Biochemist: The starting design is an antibody Fv against the small subunit of nitrite reductase (NADH) from Mycobacteriales.

Target: MTVIDSHTSVPNDLSRDWTPACTLDALIPGRGVAVLLRGGTQAALFLLDDGRLFAVGNIDPYGRAAVMSRGLVGDRGGEPTVASPLLKQVFSLVDGRCLDDAEVSLGSFEVATVEGVVLVRGGST

Starting design: VH: QVQLQESGPGLVKPSETLSLTCTVSGFSRIDNPMHWVRQAPGKGLEWLGVINILRKTTYNTPFTSRLTISVDTSKNQFSLKLSSVTAADTAVYYCARAYQTAFDHWGQGTLVTVSS VL: EIVLTQSPDFQSVTPKEKVTITCRASQSNYSYLHWYQQKPDQSPKLLIKHASTLESGIPSRFSGSGSGTDFTLTINSLEAEDAATYYCQQGTKNLATFGQGTKLEIK

Folding the sequences together gives this model.
């Protein structure tokens, strides 16, 4: 699990509920990284080969372990997904919902890139 | 707040190259997929293409031989070049920023007329 | 490639009525469907993203629903300022497609 130091300065309109995660160059398309958000919530951040960035909860709700950043990225009908490395449940990268169980979600987090730094906003939606 | 502004000539002669620039402001060096969309007078929206944050470009199929989209991050600008224009290319041209494929910010649009 | 077909093309409506506009995709593409409002001589404005999420600053009388191939934009109590053309848009990977538009006018 990679934890990114949050000492990086953030522009005024991307204020203190945003966590600097890493530089864009540090991300590998198709791979996730774990991000410890301000407030202690753990997110899994993914870069896709089309340049889209997604962040979901890193806790697998079935296995109750912080492993989603190591999940297998995929696609269902054009929707980007991640499968748990433990129990194989498939979740949307867009909103974190489990595709096979409407009552289960990882949650999702807003992502931005500013001056080559990838930022993740706290608070699951 | 992110703001987008298109600029370039409003009149282009047939067979020449239409060249537009979109200037991004509101955040220092904001990296998002950037799109061009156009709208002929009285018609609907037509997607032209995108440059993503990895500098990969994709163009709508009818434009693949004529369209070039590029970015200059030092100026927070991206550009459109459309070669061999005809009257059918007369339109309002918009630049747009995408987040998760939704166009959450649009420029004001600039009318380009292709006429002798 | 995905084709988006809106219905109706045009609707004349009375204020305070409920208005429903549909968008049908030629292929299933789930939650990457978005809705825009465009008033005359203005840029499009994002209303609804990802089928059902209301964009910040958009009045709550607007809502979106649907999944798969069938999507709906609803205006629950039309106001005069809602006279505009409405577009659905779908993005997949590095592509985008717009519906042909639905023009709403006030009676």
């Amino acid at each position: 699990m990679t934890v990114i130091d949050s000492h990086t300065s953030v522009p005024n309109d991307l204020s203190r509920d945003w966590t600097p995660a890493c530089t864009l160059d540090a991300l590998i398309p198709g791979r996730g990284v774990a991000v410890l958000l301000r407030g202690g919530t753990q997110a899994a951040l993914f870069l896709l080969d089309d340049g889209r960035l997604f962040a979901v909860g890193n806790i697998d709700p079935y296995g109750r372990a912080a492993v989603m950043s190591r999940g297998l990225v995929g696609d269902r009908g054009g929707e980007p997904t991640v499968a748990s490395p433990l129990l194989k449940q498939v979740f949307s990268l867009v909103d974190g919902r489990c595709l096979d169980d409407a009552e289960v979600s990882l949650g999702s987090f807003e992502v931005a890139t500013v001056e080559g730094v990838v930022l993740v906003r706290g608070g699951s939606t | 707040q992110v703001q987008l502004q298109e600029s370039g000539p409003g009149l282009v002669k047939p067979s020449e190259t239409l060249s537009l620039t979109c200037t991004v402001s509101g955040f220092s060096r904001i990296d998002n997929p950037m799109h061009w969309v156009r709208q002929a007078p009285g018609k609907g929206l037509e997607w032209l293409g995108v440059i993503n944050i990895l500098r990969k470009t994709t163009y709508n199929t009818p434009f693949t031989s004529r369209l070039t989209i590029s970015v200059d991050t030092s100026k927070n600008q991206f550009s459109l070049k459309l070669s061999s224009v005809t009257a059918a290319d007369t339109a309002v041209y918009y630049c747009a920023r995408a987040y998760q494929t939704a166009f959450d910010h649009w420029g004001q649009g600039t009318l380009v007329t292709v006429s002798s | 490639e995905i084709v988006l077909t809106q219905s109706p093309d045009f609707q004349s409506v009375t204020p305070k009525e409920k208005v429903t506009i549909t968008c049908r995709a030629s292929q299933s593409n789930y939650s990457y469907l978005h809705w825009y409002q465009q008033k005359p001589d203005q840029s499009p404005k994002l209303l609804i993203k990802h089928a059902s999420t209301l964009e910040s600053g958009i009045p709550s009388r607007f809502s979106g629903s649907g999944s798969g191939t069938d999507f709906t934009l609803t205006i629950n109590s039309l106001e005069a300022e809602d006279a505009a053309t409405y577009y659905c848009q779908q993005g997949t990977k590095n592509l985008a497609t717009f519906g042909q538009g639905t023009k709403l006018e006030i009676k």

How does it sit on the target?

Structural biologist: It has no reliably predicted placement. All structures and outcomes here are computed, and none comes from an assay. Numbering runs sequentially along each chain, and "the parent" means the best design so far.

Biochemist: What is the expected outcome of heavy-chain Phe27Tyr?

Structural biologist: Binding is likely comparable to the parent's, so Phe27 stays. The mutation adds a hydroxyl to an aromatic ring in CDR-H1, and neither version settles into a trustworthy pose.

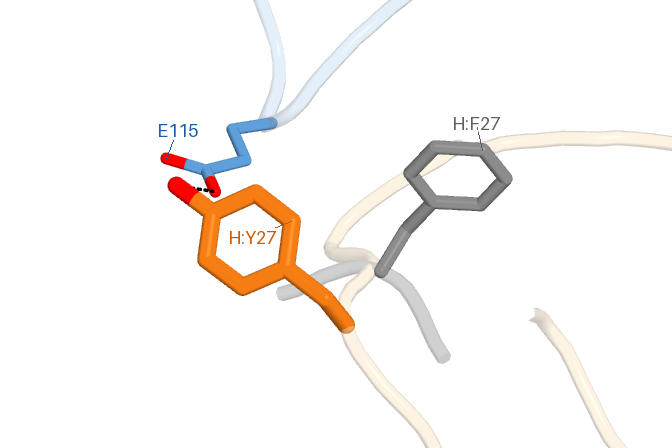
Heavy-chain Phe27Tyr near target Glu115, with the parent overlaid on the mutant's pose, the old side chain gray, the new one orange and the target blue. The close-ups each come from a single predicted structure, whose polar contacts are dashed; only those that persist from model to model count as bonds in the text.

Biochemist: Does heavy-chain Leu54Gly preserve, improve or reduce binding?

Structural biologist: It reduces predicted binding. Glycine removes a hydrophobic side chain from CDR-H2 and loosens the backbone, but without a dependable pose I cannot say which matters.

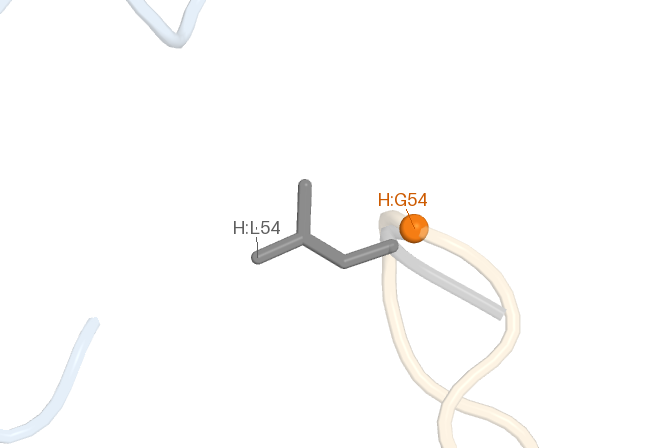
Heavy-chain Leu54Gly, with the parent overlaid and no target residue close enough to draw.

Biochemist: What is the effect of light-chain Asn94Leu?

Structural biologist: Negative, by prediction. A CDR-L3 amide becomes a similarly sized hydrocarbon that cannot hydrogen-bond. The placement stays uncertain, so no contact explains the decline.

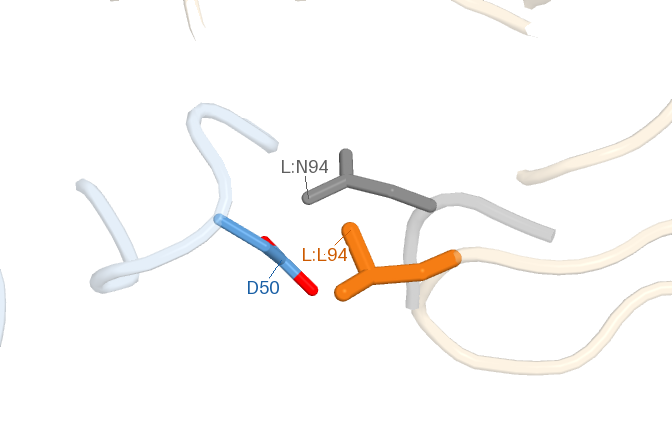
Light-chain Asn94Leu beside target Asp50.

Biochemist: Where does the mutant with heavy-chain Ser28His and Leu54Asn stand?

Structural biologist: Behind the parent in modelled binding. CDR-H1 gains an imidazole ring and CDR-H2 becomes more polar. The pose is unresolved, and neither mutation can be blamed alone.

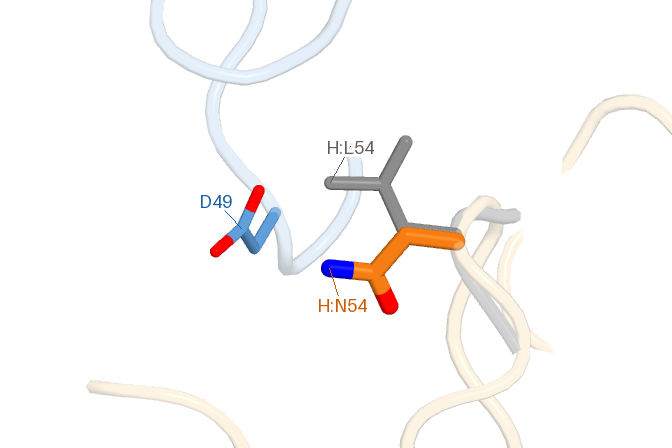
Heavy-chain Leu54Asn near target Asp49, with the parent overlaid.

Biochemist: What does light-chain Lys93Tyr do to the strength of the complex?

Structural biologist: It is predicted to weaken it, leaving the starting design as the parent. CDR-L3 trades a flexible, positive side chain for an aromatic one, again with no reliable contacts to interpret.

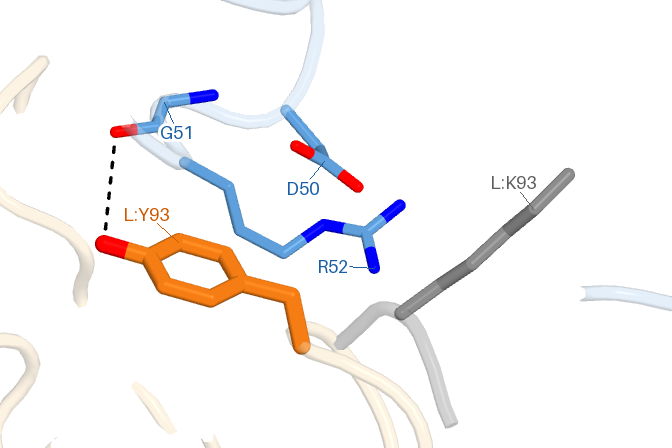
Light-chain Lys93Tyr near target Asp50, Gly51 and Arg52, with the parent overlaid.

Biochemist: What should I expect from light-chain Asn29Val with Tyr30Gly?

Structural biologist: Likely improved binding, and this mutant becomes the parent. A credible pose now appears. In CDR-L1, Gly30 makes a backbone-to-backbone hydrogen bond with target Gly77, while Val29 grazes target Gly77 and Gly78. Those glycines leave the target's backbone accessible, so removing a bulky tyrosine may let the loops meet, although the valine could also contribute.

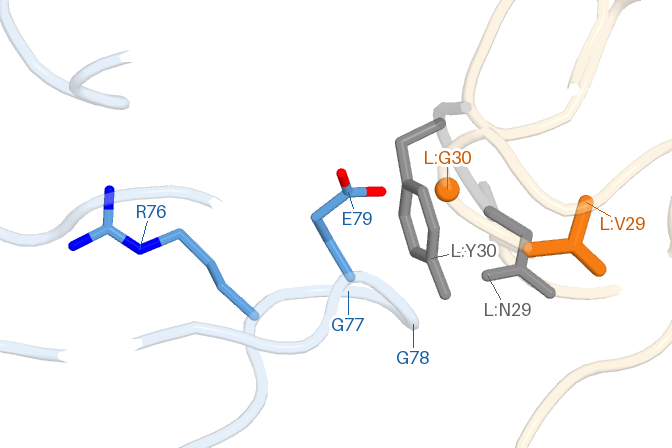
Light-chain Asn29Val and Tyr30Gly beside target Arg76, Gly77, Gly78 and Glu79.

Biochemist: Is binding preserved, improved or reduced after heavy-chain Asp31Tyr?

Structural biologist: Reduced, in the prediction. In CDR-H1, Asp31 rests against target Thr113, pairs with it backbone to backbone, and hydrogen-bonds to the backbone of target Glu115 and Gly116. Tyrosine lies against the same residues without those bonds. Heavy-chain Asn52 gains contact with target Asp50, but packing apparently cannot replace the polar attachments.

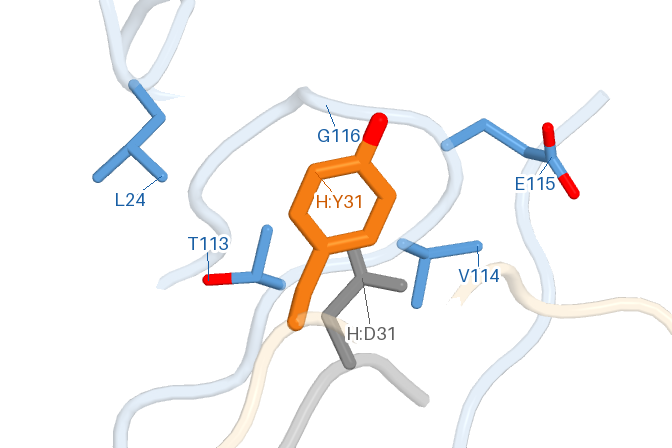
Heavy-chain Asp31Tyr with target Leu24, Thr113, Glu115 and Gly116.

Biochemist: Briefly, what is the effect of heavy-chain Tyr99Leu?

Structural biologist: Strongly negative for predicted binding. Tyr99 in CDR-H3 hydrogen-bonds to the backbone of target Val111, in a strand. With leucine, the complex no longer has a reliable pose. That suggests an anchoring role requiring tyrosine's reach, ring or hydroxyl.

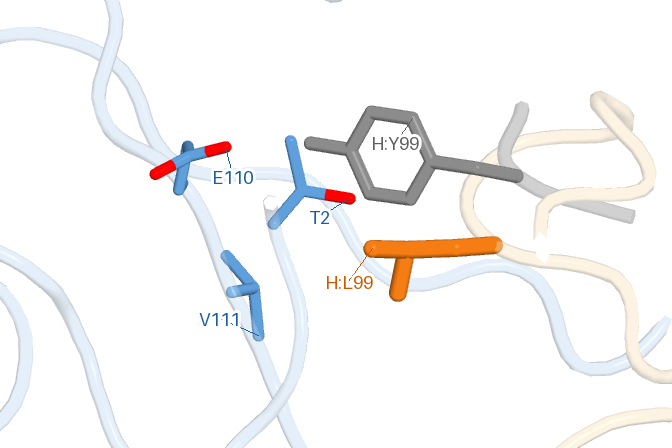
Heavy-chain Tyr99Leu with target Thr2, Glu110 and Val111.

Biochemist: Where does heavy-chain Thr101Gly stand against the parent?

Structural biologist: Ahead in computed binding, so it is carried forward. Thr101 in CDR-H3 only brushes target Arg52, and glycine makes no lasting contact. Heavy-chain Asp31 also loses its backbone bond with target Thr113. The contacts do not explain the gain, though glycine might ease the loop's conformation.

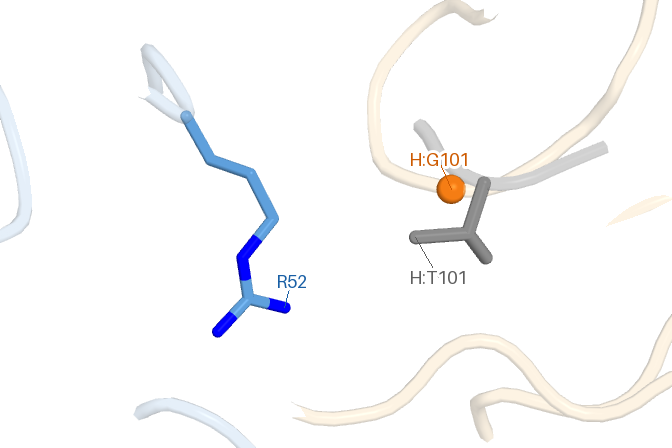
Heavy-chain Thr101Gly near target Arg52.

Biochemist: What do heavy-chain Phe27Pro and Asn52Gln do to the complex?

Structural biologist: They are expected to weaken it. In CDR-H1, Phe27 has no persistent target contact, and proline just reaches target Asp13. In CDR-H2, Gln52 keeps asparagine's hydrogen bond to the backbone of target Asp50 and adds packing there, but heavy-chain Leu54 loses contact with target Gly51. The longer amide may displace its neighbour, or proline may strain CDR-H1.

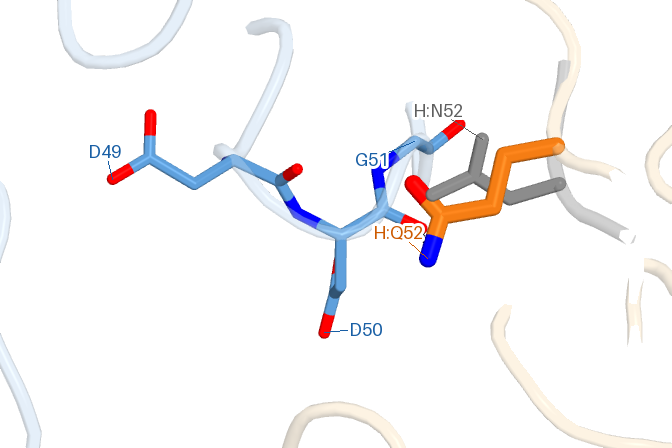
Heavy-chain Asn52Gln beside target Asp49, Asp50 and Gly51.

Biochemist: What is the expected outcome of heavy-chain Asn52Gly with Leu54Gln?

Structural biologist: Likely impaired binding. Gly52 gives up the hydrogen bond to the backbone of target Asp50, and Gln54 leans on target Leu24, whereas leucine lies against target Gly51. Both changes plausibly loosen CDR-H2's hold on that target loop, but their effects cannot be separated.

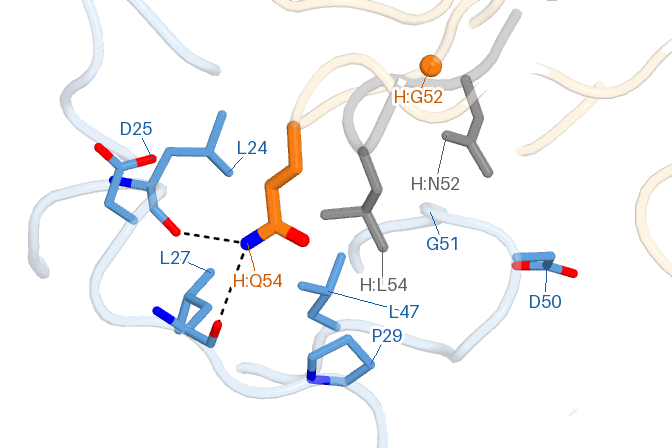
Heavy-chain Asn52Gly and Leu54Gln with target residues including Leu24, Asp50 and Gly51.

Biochemist: Does light-chain Val29Leu preserve, improve or reduce binding?

Structural biologist: It improves modelled binding and joins the parent. Like valine, leucine only skims target Gly77 and Gly78, though it also reaches target Glu79. Elsewhere, heavy-chain Arg29 gains a salt bridge with target Glu115, and the backbone of light-chain Lys93 hydrogen-bonds to target Asp50. The larger side chain may act indirectly, by adjusting how CDR-L1 and the Fv sit.

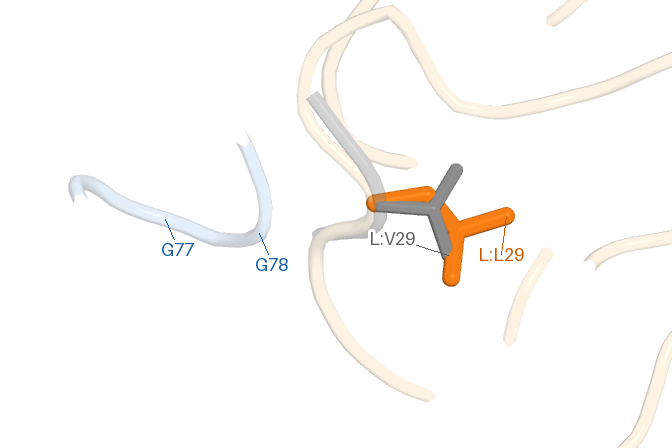
Light-chain Val29Leu beside target Gly77 and Gly78.

Biochemist: What is the effect of light-chain Ser31Arg with Tyr32Ser?

Structural biologist: Neutral, by prediction, so the parent stays. In CDR-L1, Arg31 keeps serine's backbone hydrogen bond to target Glu79 and replaces its side-chain bond with a salt bridge. It also pairs with target Asp95 and hydrogen-bonds to target Ser92, but presses against the like-charged target Arg97.

Meanwhile, light-chain Tyr32 hydrogen-bonds to target Arg52 and nestles against target Arg52, Phe54, Pro80 and Val94, whereas serine makes only glancing contacts. Light-chain Asn94 also loses its bond to the backbone of target Asp50. Gains and losses may cancel.

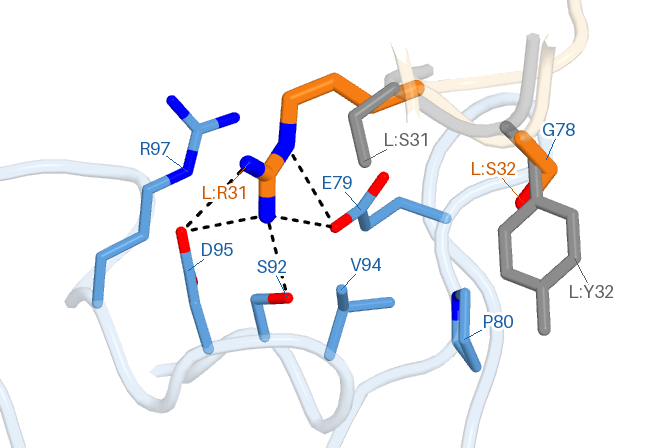
Light-chain Ser31Arg and Tyr32Ser with target residues including Glu79, Pro80, Ser92, Asp95 and Arg97.

Biochemist: Where does the mutant combining heavy-chain Arg29Asn and Ile53Gln with light-chain Tyr32Asp stand?

Structural biologist: Ahead in predicted binding, so all three are kept. In CDR-H2, Gln53 retains isoleucine's packing against target Leu24 and Gly51, loses that against target Leu53, and adds a hydrogen bond to the backbone of target Gly51.

Heavy-chain Asn29 and light-chain Asp32 make no stable target contacts, so the salt bridge to target Glu115 and the tyrosine's interactions disappear. So does the bond from light-chain Asn94 to the backbone of target Asp50. Glutamine's new bond is a plausible benefit, but no mutant isolates it.

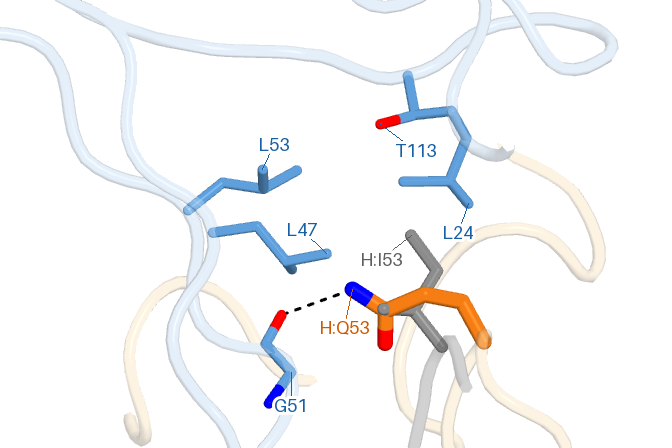
Heavy-chain Ile53Gln with target Leu24, Leu47, Gly51, Leu53 and Thr113.

Biochemist: Which design is best overall?

Structural biologist: That one, with far better predicted binding than the start and a confidently modelled interface. It carries heavy-chain Arg29Asn, Ile53Gln and Thr101Gly, plus light-chain Asn29Leu, Tyr30Gly and Tyr32Asp.

Its sequence is: VH: QVQLQESGPGLVKPSETLSLTCTVSGFSNIDNPMHWVRQAPGKGLEWLGVINQLRKTTYNTPFTSRLTISVDTSKNQFSLKLSSVTAADTAVYYCARAYQGAFDHWGQGTLVTVSS VL: EIVLTQSPDFQSVTPKEKVTITCRASQSLGSDLHWYQQKPDQSPKLLIKHASTLESGIPSRFSGSGSGTDFTLTINSLEAEDAATYYCQQGTKNLATFGQGTKLEIK

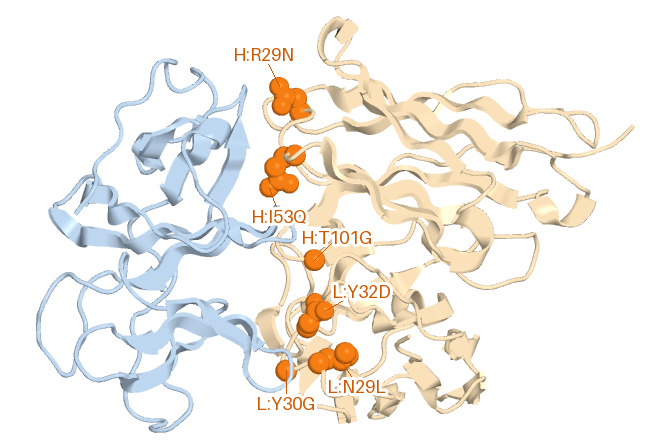
The final complex, with the target pale blue, the binder pale orange and side chains that differ from the start as orange spheres.

Biochemist: So what does this target want from a binder?

Structural biologist: The predictions favor hydrogen bonds to its exposed backbone, supported by packing. Heavy-chain Asp31, Gln53, Tyr99 and Gln100 reach the backbone of target Gly116, Gly51, Val111 and Leu53, respectively. That suggests a short polar side chain at 31, longer amides at 53 and 100, and tyrosine at 99, although Gln100 is never varied.

Small residues appear to suit the target loop from Gly77 to Glu79, where light-chain Ser28, Gly30 and Ser31 form hydrogen bonds, with leucine preferred over valine at light-chain 29. Light-chain His50 and Asn94 add packing against target Val94 and Asp50, respectively, and glycine is favored over threonine at heavy-chain 101.

The predictions disfavor leucine at heavy-chain 99 most strongly. They also disfavor tyrosine at heavy-chain 31 and every mutant here that replaces heavy-chain Asn52 or Leu54, though most of those carry a second mutation. Extra packing or salt bridges bring no assured gain in predicted binding when existing contacts are lost alongside them.